# Shaping a nanobody against an Arthrobacter DivIVA domain-containing protein

The nanobody in this example covers a largely helical surface of a DivIVA domain-containing protein from Arthrobacter. Leucine, valine and isoleucine side chains form a hydrophobic patch there, bordered by acidic and basic residues.

Target sequence: MVTARPRGTAFARVDRAALGYAPRQVDRFLARVPVEDAAGQGEAGSTPGSTGGSTGGVLASNEVRTTVFDPAKGGYDPQAVDADLDRLEDELARDERDRVIAARGADAWLRELEETVAILHRRLRRGAGKRFRRPAKERTRSYHVGDVDRLCEDVLQYLDHDAPLGVDDVRHAVFREARGADGYEENQVDAFLDRVIGLLKAIA

Starting nanobody: EVQLQASGGGLVQAGGSLRLSCAASRSISDFVTMGWYRQAPGKQRELVASILLGTLITYPDSVKGRFAISRDNAENTVYLQMNSLKPEDTAVYYCNTRDYSGQDFWGQGTQVTVSS

Here is the predicted structure of the unmutated complex.
Amino acid sequence: MVTARPRGTAFARVDRAALGYAPRQVDRFLARVPVEDAAGQGEAGSTPGSTGGSTGGVLASNEVRTTVFDPAKGGYDPQAVDADLDRLEDELARDERDRVIAARGADAWLRELEETVAILHRRLRRGAGKRFRRPAKERTRSYHVGDVDRLCEDVLQYLDHDAPLGVDDVRHAVFREARGADGYEENQVDAFLDRVIGLLKAIA
Amino acid sequence: EVQLQASGGGLVQAGGSLRLSCAASRSISDFVTMGWYRQAPGKQRELVASILLGTLITYPDSVKGRFAISRDNAENTVYLQMNSLKPEDTAVYYCNTRDYSGQDFWGQGTQVTVSS
């Protein structure tokens, strides 16, 4: 039995023996997304209770980026699901931007972005090998310094020289594993890159 | 020290066009934003157009679709193309930049007057 999905969007399944994303989890997550009703033409785009004194029902772009699904044999193709989540994240980020601009004005929003850029730029300017903390414990997993610095240089070139950089360049970045002080502390790097992603989504 | 030289203002009839220029004494790629503000008599200065990081262009609704900001990095110059001008667009127009330390720089302003 297959429950009909709005707009007929369906994900391909991986081979029966291969691991994909658990279909029930993906479907449950995506059911939280309001579906535009072609008969209602955006006028009925609000759901009952989505604004009834609770903002917890509104799906945030960061929540999309951070969601995870359990593996399942024969589940949804992870590449297809991730591509759809990337598109959803981008759409929600634009909606979030539009709401801030409507509430506070474009100038206030621009000043907040400028402050974010200044903070990111200060860290990027620290130079190679010096951008992030090194774990104290010798066995702690850490990110390869060179790989992180290479991405950081790409971000710096974007900020300083208008070199191209897209959200996907950052949110899909992978770093080789290092150990202890041979690498950068994972949590600090991740928090920084989350801020870079947030900036790039706000600009997109 | 950053110097911003704005030019291109003047008198124009409603429905007409003007192009403002703002030349910077340093590379405009060194700034986080470059943009245009305006101030009419008795009103507060308001954003008209901005470019953040060379990619994000912002307009308030009052000018969206009529004004276009652009920049020329080789000339260190930012432009504001103003089309379909209305009398309510009459103001002194200022160019502005903000650098990575958060410091603002302002040009002297150029008068734009739109007659009926």

Residues are numbered sequentially along each chain, without an antibody numbering scheme. At the start, the binder's CDR2 loop lays Leu52, Leu53 and Leu56 across the patch, which includes target Leu110, Leu113, Val117, Leu159 and Ile203. Thr33 in CDR1 and Arg98 in CDR3 both engage target Glu114, while binder Tyr100 rests against target Val117, His121 and Leu159.

Every structure and outcome here is computed rather than measured, with each mutation's effect inferred from how a structure prediction model rates the interface. Each variant is built on the running best, initially the starting nanobody, and compared with it.

## 1. T33L

T33L, in CDR1, gives a large predicted loss. Binder Thr33 lies against target Leu110 and Glu114 and hydrogen-bonds to the glutamate. Leucine is bulkier and has no hydroxyl, so it may fit poorly beside a carboxylate. The variant cannot be placed on the target with confidence, however, so its contacts are unknown.

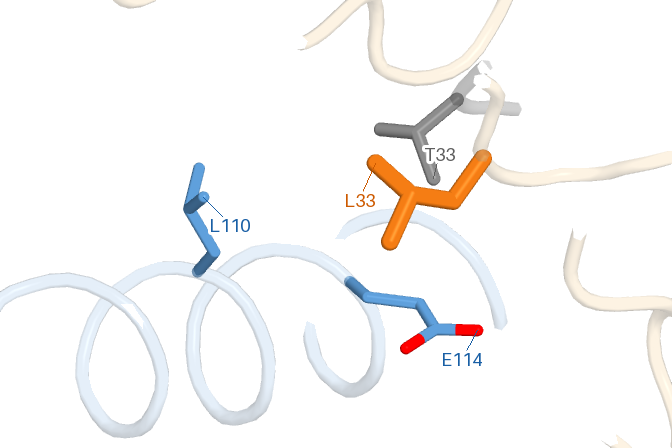
T33L beside target Leu110 and Glu114, with the old side chain in gray, the new one in orange and target residues in blue. Here and below, any dashes link polar atoms that lie close in one sampled model; the text follows the consensus of the predictions, so the two can differ.

## 2. L53Y

The CDR2 mutation L53Y brings a large predicted loss. Binder Leu53 nestles against target Val117, Tyr158 and Leu159, whereas the tyrosine variant has no reliable modelled position. A long, rigid ring with a polar tip plausibly fits this mostly nonpolar spot less well than leucine does.

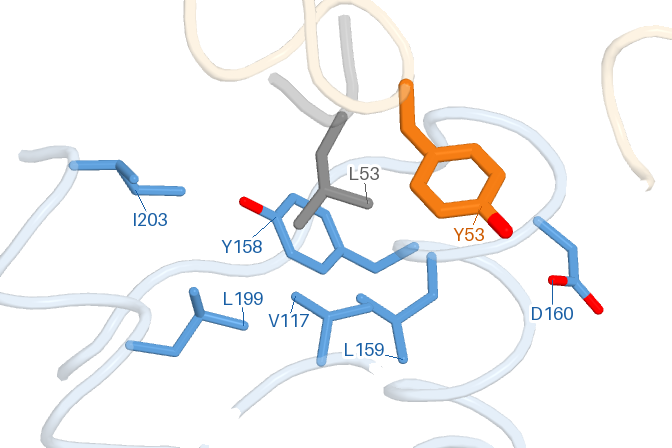
L53Y among target Val117, Tyr158, Leu159, Asp160, Leu199 and Ile203.

## 3. T58I

With T58I in CDR2, the prediction is essentially unchanged. Binder Thr58 only grazes target Ala106, while isoleucine reaches Trp109 and Leu110. Exchanging a hydroxyl for hydrocarbon suits these nonpolar neighbours, but the added contact brings no clear benefit in this sequence, and the mutation is not kept.

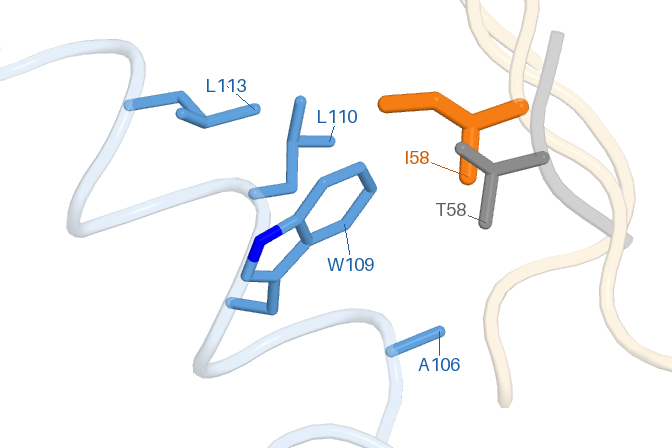
T58I with target Ala106, Trp109, Leu110 and Leu113.

## 4. T55M

T55M, also in CDR2, yields neither a predicted gain nor a loss. Binder Thr55 brushes target Tyr158 and Ile203, and the longer methionine settles against Tyr158. Methionine often pairs well with aromatic rings, but this contact seems to matter little. The starting nanobody remains the running best.

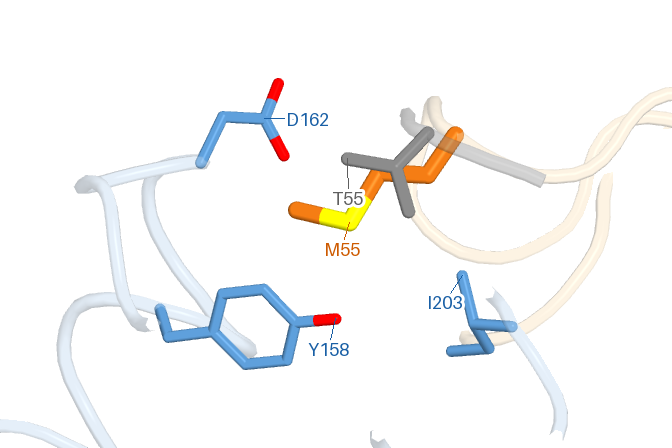
T55M near target Tyr158, Asp162 and Ile203.

## 5. M34V

M34V, in CDR1, produces a predicted gain and becomes the running best. Neither methionine nor valine keeps steady contact with the target, and nearby binder Val32 loses its packing against target Glu114, so the contacts do not explain the result. This position usually points into a nanobody's core, where a smaller side chain might alter how the loop sits.

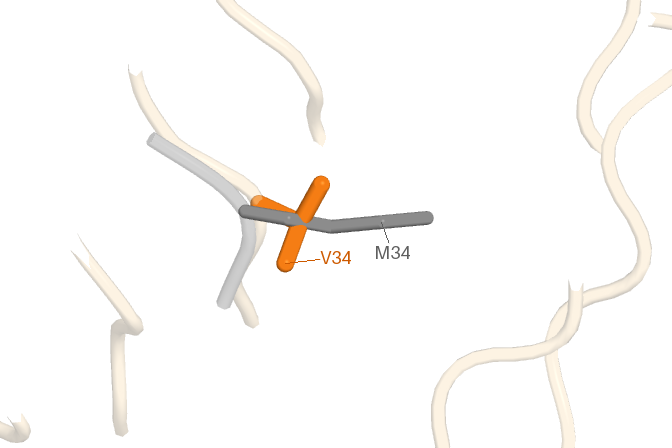
M34V, with no target residue close enough to be drawn.

## 6. T33L and L52F

Pairing T33L in CDR1 with L52F in CDR2 leads to a predicted loss. Binder Leu33 retains the threonine's contact with target Leu110 but gives up the hydrogen bond to Glu114. At binder position 52, leucine touches target Leu110 and Leu113, and phenylalanine extends this to Glu114, Val117, Leu199 and Ile203.

Variant 1 makes T33L the likelier cause of the loss, although this pair cannot reveal what L52F does alone. Neither mutation is kept.

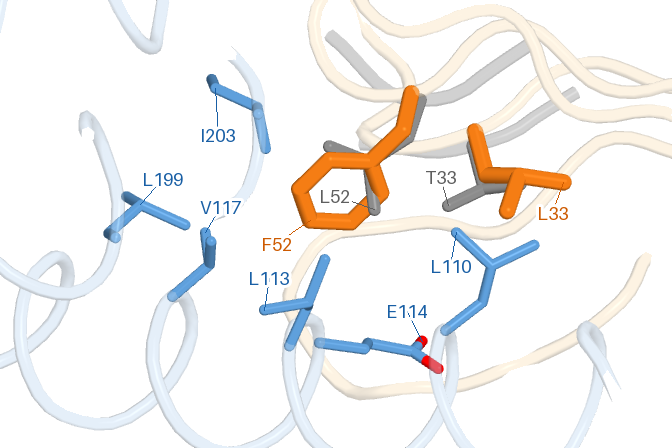
T33L and L52F with target Leu110, Leu113, Glu114, Val117, Leu199 and Ile203.

## 7. T58I

T58I, now made alongside Val34, gives a predicted gain and joins the running best. Binder Thr58 rests on target Ala106, and isoleucine covers Leu110 as well, plausibly burying more nonpolar surface. Binder Thr33 shifts its packing from target Leu110 to Glu114, and binder Leu53 picks up target Tyr158.

The same mutation is neutral in variant 3, where the only other sequence difference is Met34. Its value may therefore depend on the surrounding structure, though variation between predictions could also contribute.

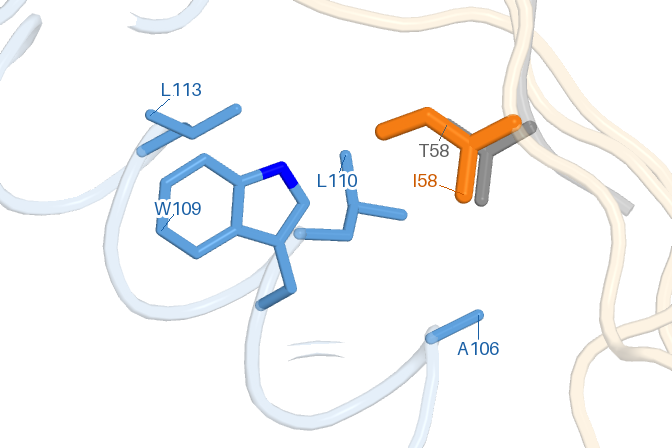
T58I beside target Ala106, Trp109, Leu110 and Leu113.

## 8. F31W

Enlarging a CDR1 ring with F31W causes a large predicted loss. Binder Phe31 skims target His161, while tryptophan finds no lasting partner. Elsewhere, binder Leu47 loses contact with target Leu110 as binder Thr33 gains it, and framework Tyr37 forms a hydrogen bond to target Asp107. These shifts suggest that the larger ring disturbs how the nanobody is seated.

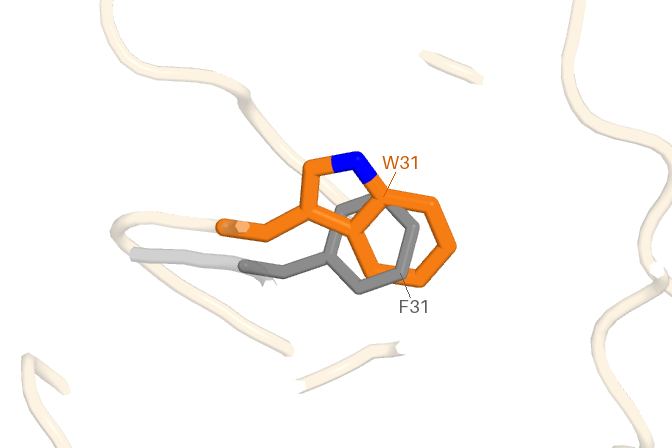
F31W, with no target residue near enough to be shown.

## 9. G54S and I58S

Together, the CDR2 mutations G54S and I58S incur a large predicted loss. Binder Ser58 gives up the isoleucine's packing against target Ala106 and Leu110, while Ser54 merely trades a glancing contact with target His161 for one with Asp162. Lost hydrophobic contact is a reasonable explanation, but replacing glycine can also strain a turn, and the two effects cannot be separated here.

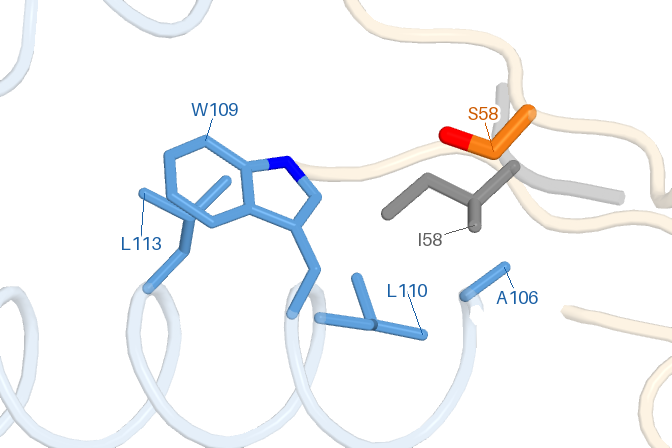
I58S with target Ala106, Trp109, Leu110 and Leu113.

## 10. T33N

For T33N in CDR1, the result is a large predicted loss. Like threonine, binder Asn33 touches and hydrogen-bonds to target Glu114. It also reaches target Leu110, which binder Leu47 no longer contacts.

A hydrogen bond alone is evidently not enough. Since both leucine and asparagine fare badly, the compact, beta-branched shape of threonine may be what this site needs.

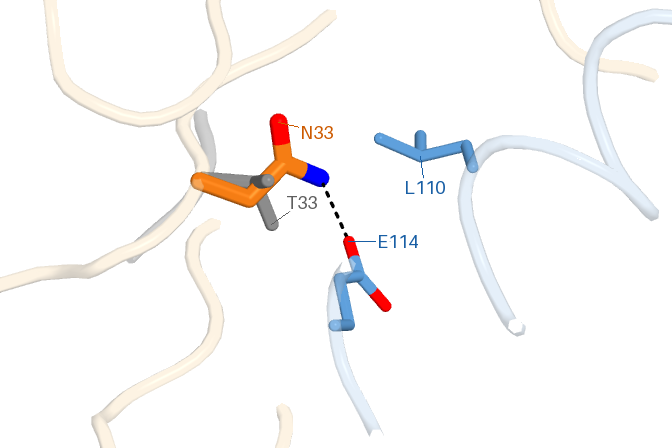
T33N next to target Leu110 and Glu114.

## 11. S101D

S101D, in CDR3, leaves the prediction about level. Binder Ser101 has no steady partner, whereas aspartate forms a salt bridge with target Arg125. Binder Ser29 and Phe31 also gain contacts with target His161. An ion pair at the rim of an interface often does little more than repay the cost of displacing water, which may apply here. Serine stays.

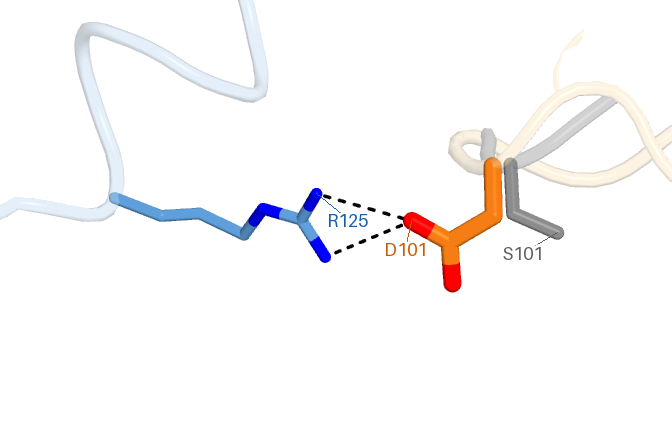
S101D with target Arg125.

## 12. R98T

The CDR3 mutation R98T makes no appreciable predicted difference. Binder Arg98 forms a salt bridge with target Glu114, and threonine substitutes a hydrogen bond while still lying against that residue. Binder Tyr37 gains a hydrogen bond to target Arg111, but binder Asp104 ends up close to the like-charged Glu114. These changes may offset one another. The running best keeps arginine, although its salt bridge appears replaceable.

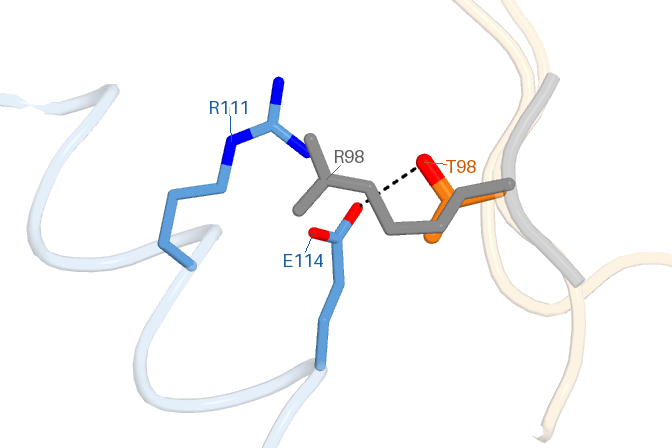
R98T beside target Arg111 and Glu114.

## 13. S29D and G54A

Combining S29D in CDR1 with G54A in CDR2 results in a large predicted loss. The backbone hydrogen bond between binder Ser29 and target His161 disappears, leaving Asp29 without steady contact. Binder Ala54 gains a backbone-to-backbone hydrogen bond with target Leu159 and leans on Asp160, where glycine only brushes His161.

The new negative charge may be unwelcome near this acidic stretch of the target. Alternatively, the loop may need glycine's flexibility, as variant 9 also allows. Neither mutation is tested alone.

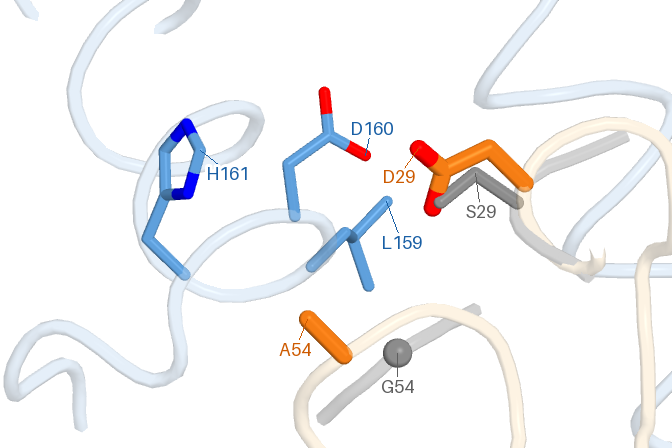
S29D and G54A near target Leu159, Asp160 and His161, with the old binder laid onto the new pose.

## 14. L52F and G102L

L52F in CDR2 and G102L in CDR3 deliver a predicted gain, and both enter the running best. Binder Phe52 keeps the leucine's contacts with target Leu110, Leu113 and Ile203 and adds Glu114, Val117 and Leu199. Binder Leu102 lies along target Glu114, Glu115 and Ala118, where glycine makes no steady contact. Meanwhile, binder Leu53 lets go of target Tyr158.

The ring plausibly fills the hydrophobic patch more completely, while Leu102 can cover the alanine and the hydrocarbon stems of the glutamates. Either or both could account for the gain.

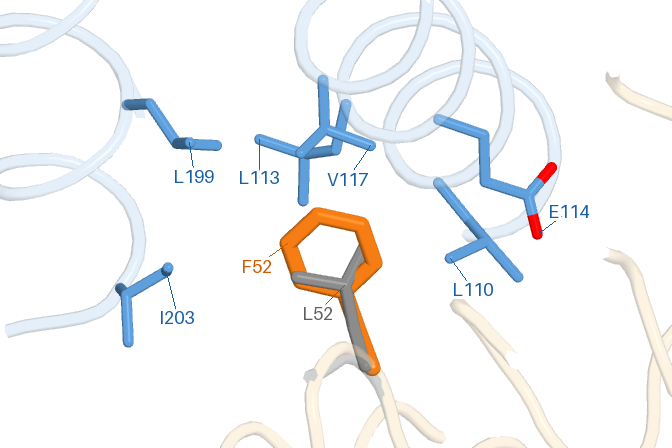
L52F among target Leu110, Leu113, Glu114, Val117, Leu199 and Ile203.

## 15. L102F

L102F, in CDR3, registers a predicted loss. Binder Phe102 still meets target Glu114 and Glu115 but lacks the leucine's contact with Ala118. A branched aliphatic side chain may follow this helical surface more closely than a flat ring can. Leucine is retained.

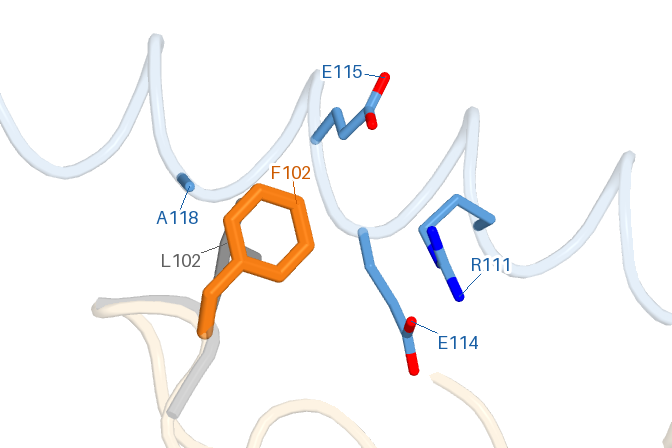
L102F with target Arg111, Glu114, Glu115 and Ala118.

## 16. F52K

With F52K in CDR2, the predicted loss is large. Binder Lys52 forms a hydrogen bond to the backbone of target Leu159, but all of the phenylalanine's packing vanishes, and binder Ile58 loses target Leu110. New contacts from binder Val32, Tyr37 and Ser50 do not compensate. Burying a charge among nonpolar side chains is costly, which probably keeps lysine from filling the ring's place.

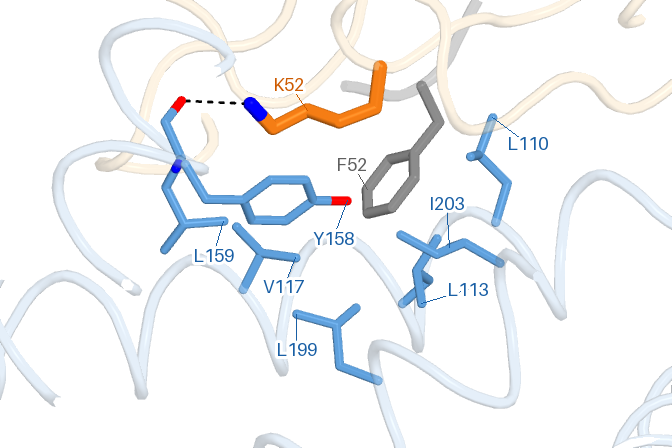
F52K amid target Leu110, Leu113, Val117, Tyr158, Leu159, Leu199 and Ile203.

## The resulting design

The best design overall is variant 14, which carries M34V, L52F, T58I and G102L. It shows a large predicted gain over the starting nanobody, and its interface is modelled with confidence.

Final sequence: EVQLQASGGGLVQAGGSLRLSCAASRSISDFVTVGWYRQAPGKQRELVASIFLGTLIIYPDSVKGRFAISRDNAENTVYLQMNSLKPEDTAVYYCNTRDYSLQDFWGQGTQVTVSS

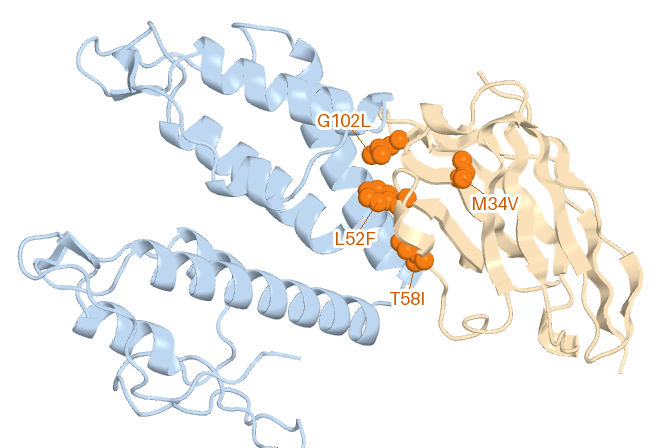
The whole final complex, with the target in pale blue, the binder in pale orange and side chains that differ from the start as orange spheres.

## What this target wants from a binder

The predictions favor a hydrophobic CDR2 spread over the target's helices. Binder Phe52 sits centrally, spanning the patch from target Leu110 and Val117 to Leu199 and Ile203, with binder Leu53, Leu56, Ile58 and framework Leu47 around it. In CDR3, Tyr100 combines aromatic packing with a hydrogen bond to the backbone of target Leu159, and leucine is preferred to phenylalanine at position 102.

Target Glu114 is best met by a compact polar threonine at binder position 33, supported by either arginine or threonine at 98. Away from direct contact, valine is favored over methionine at 34.

The predictions argue against lysine at binder position 52, leucine or asparagine at 33, and the larger aromatic replacements tried at 31, 53 and 102. Keeping Ser29 and Gly54 is prudent, although that evidence comes only from paired mutations. Extra peripheral contacts, such as those of Met55 or Asp101, bring no clear gain in predicted binding.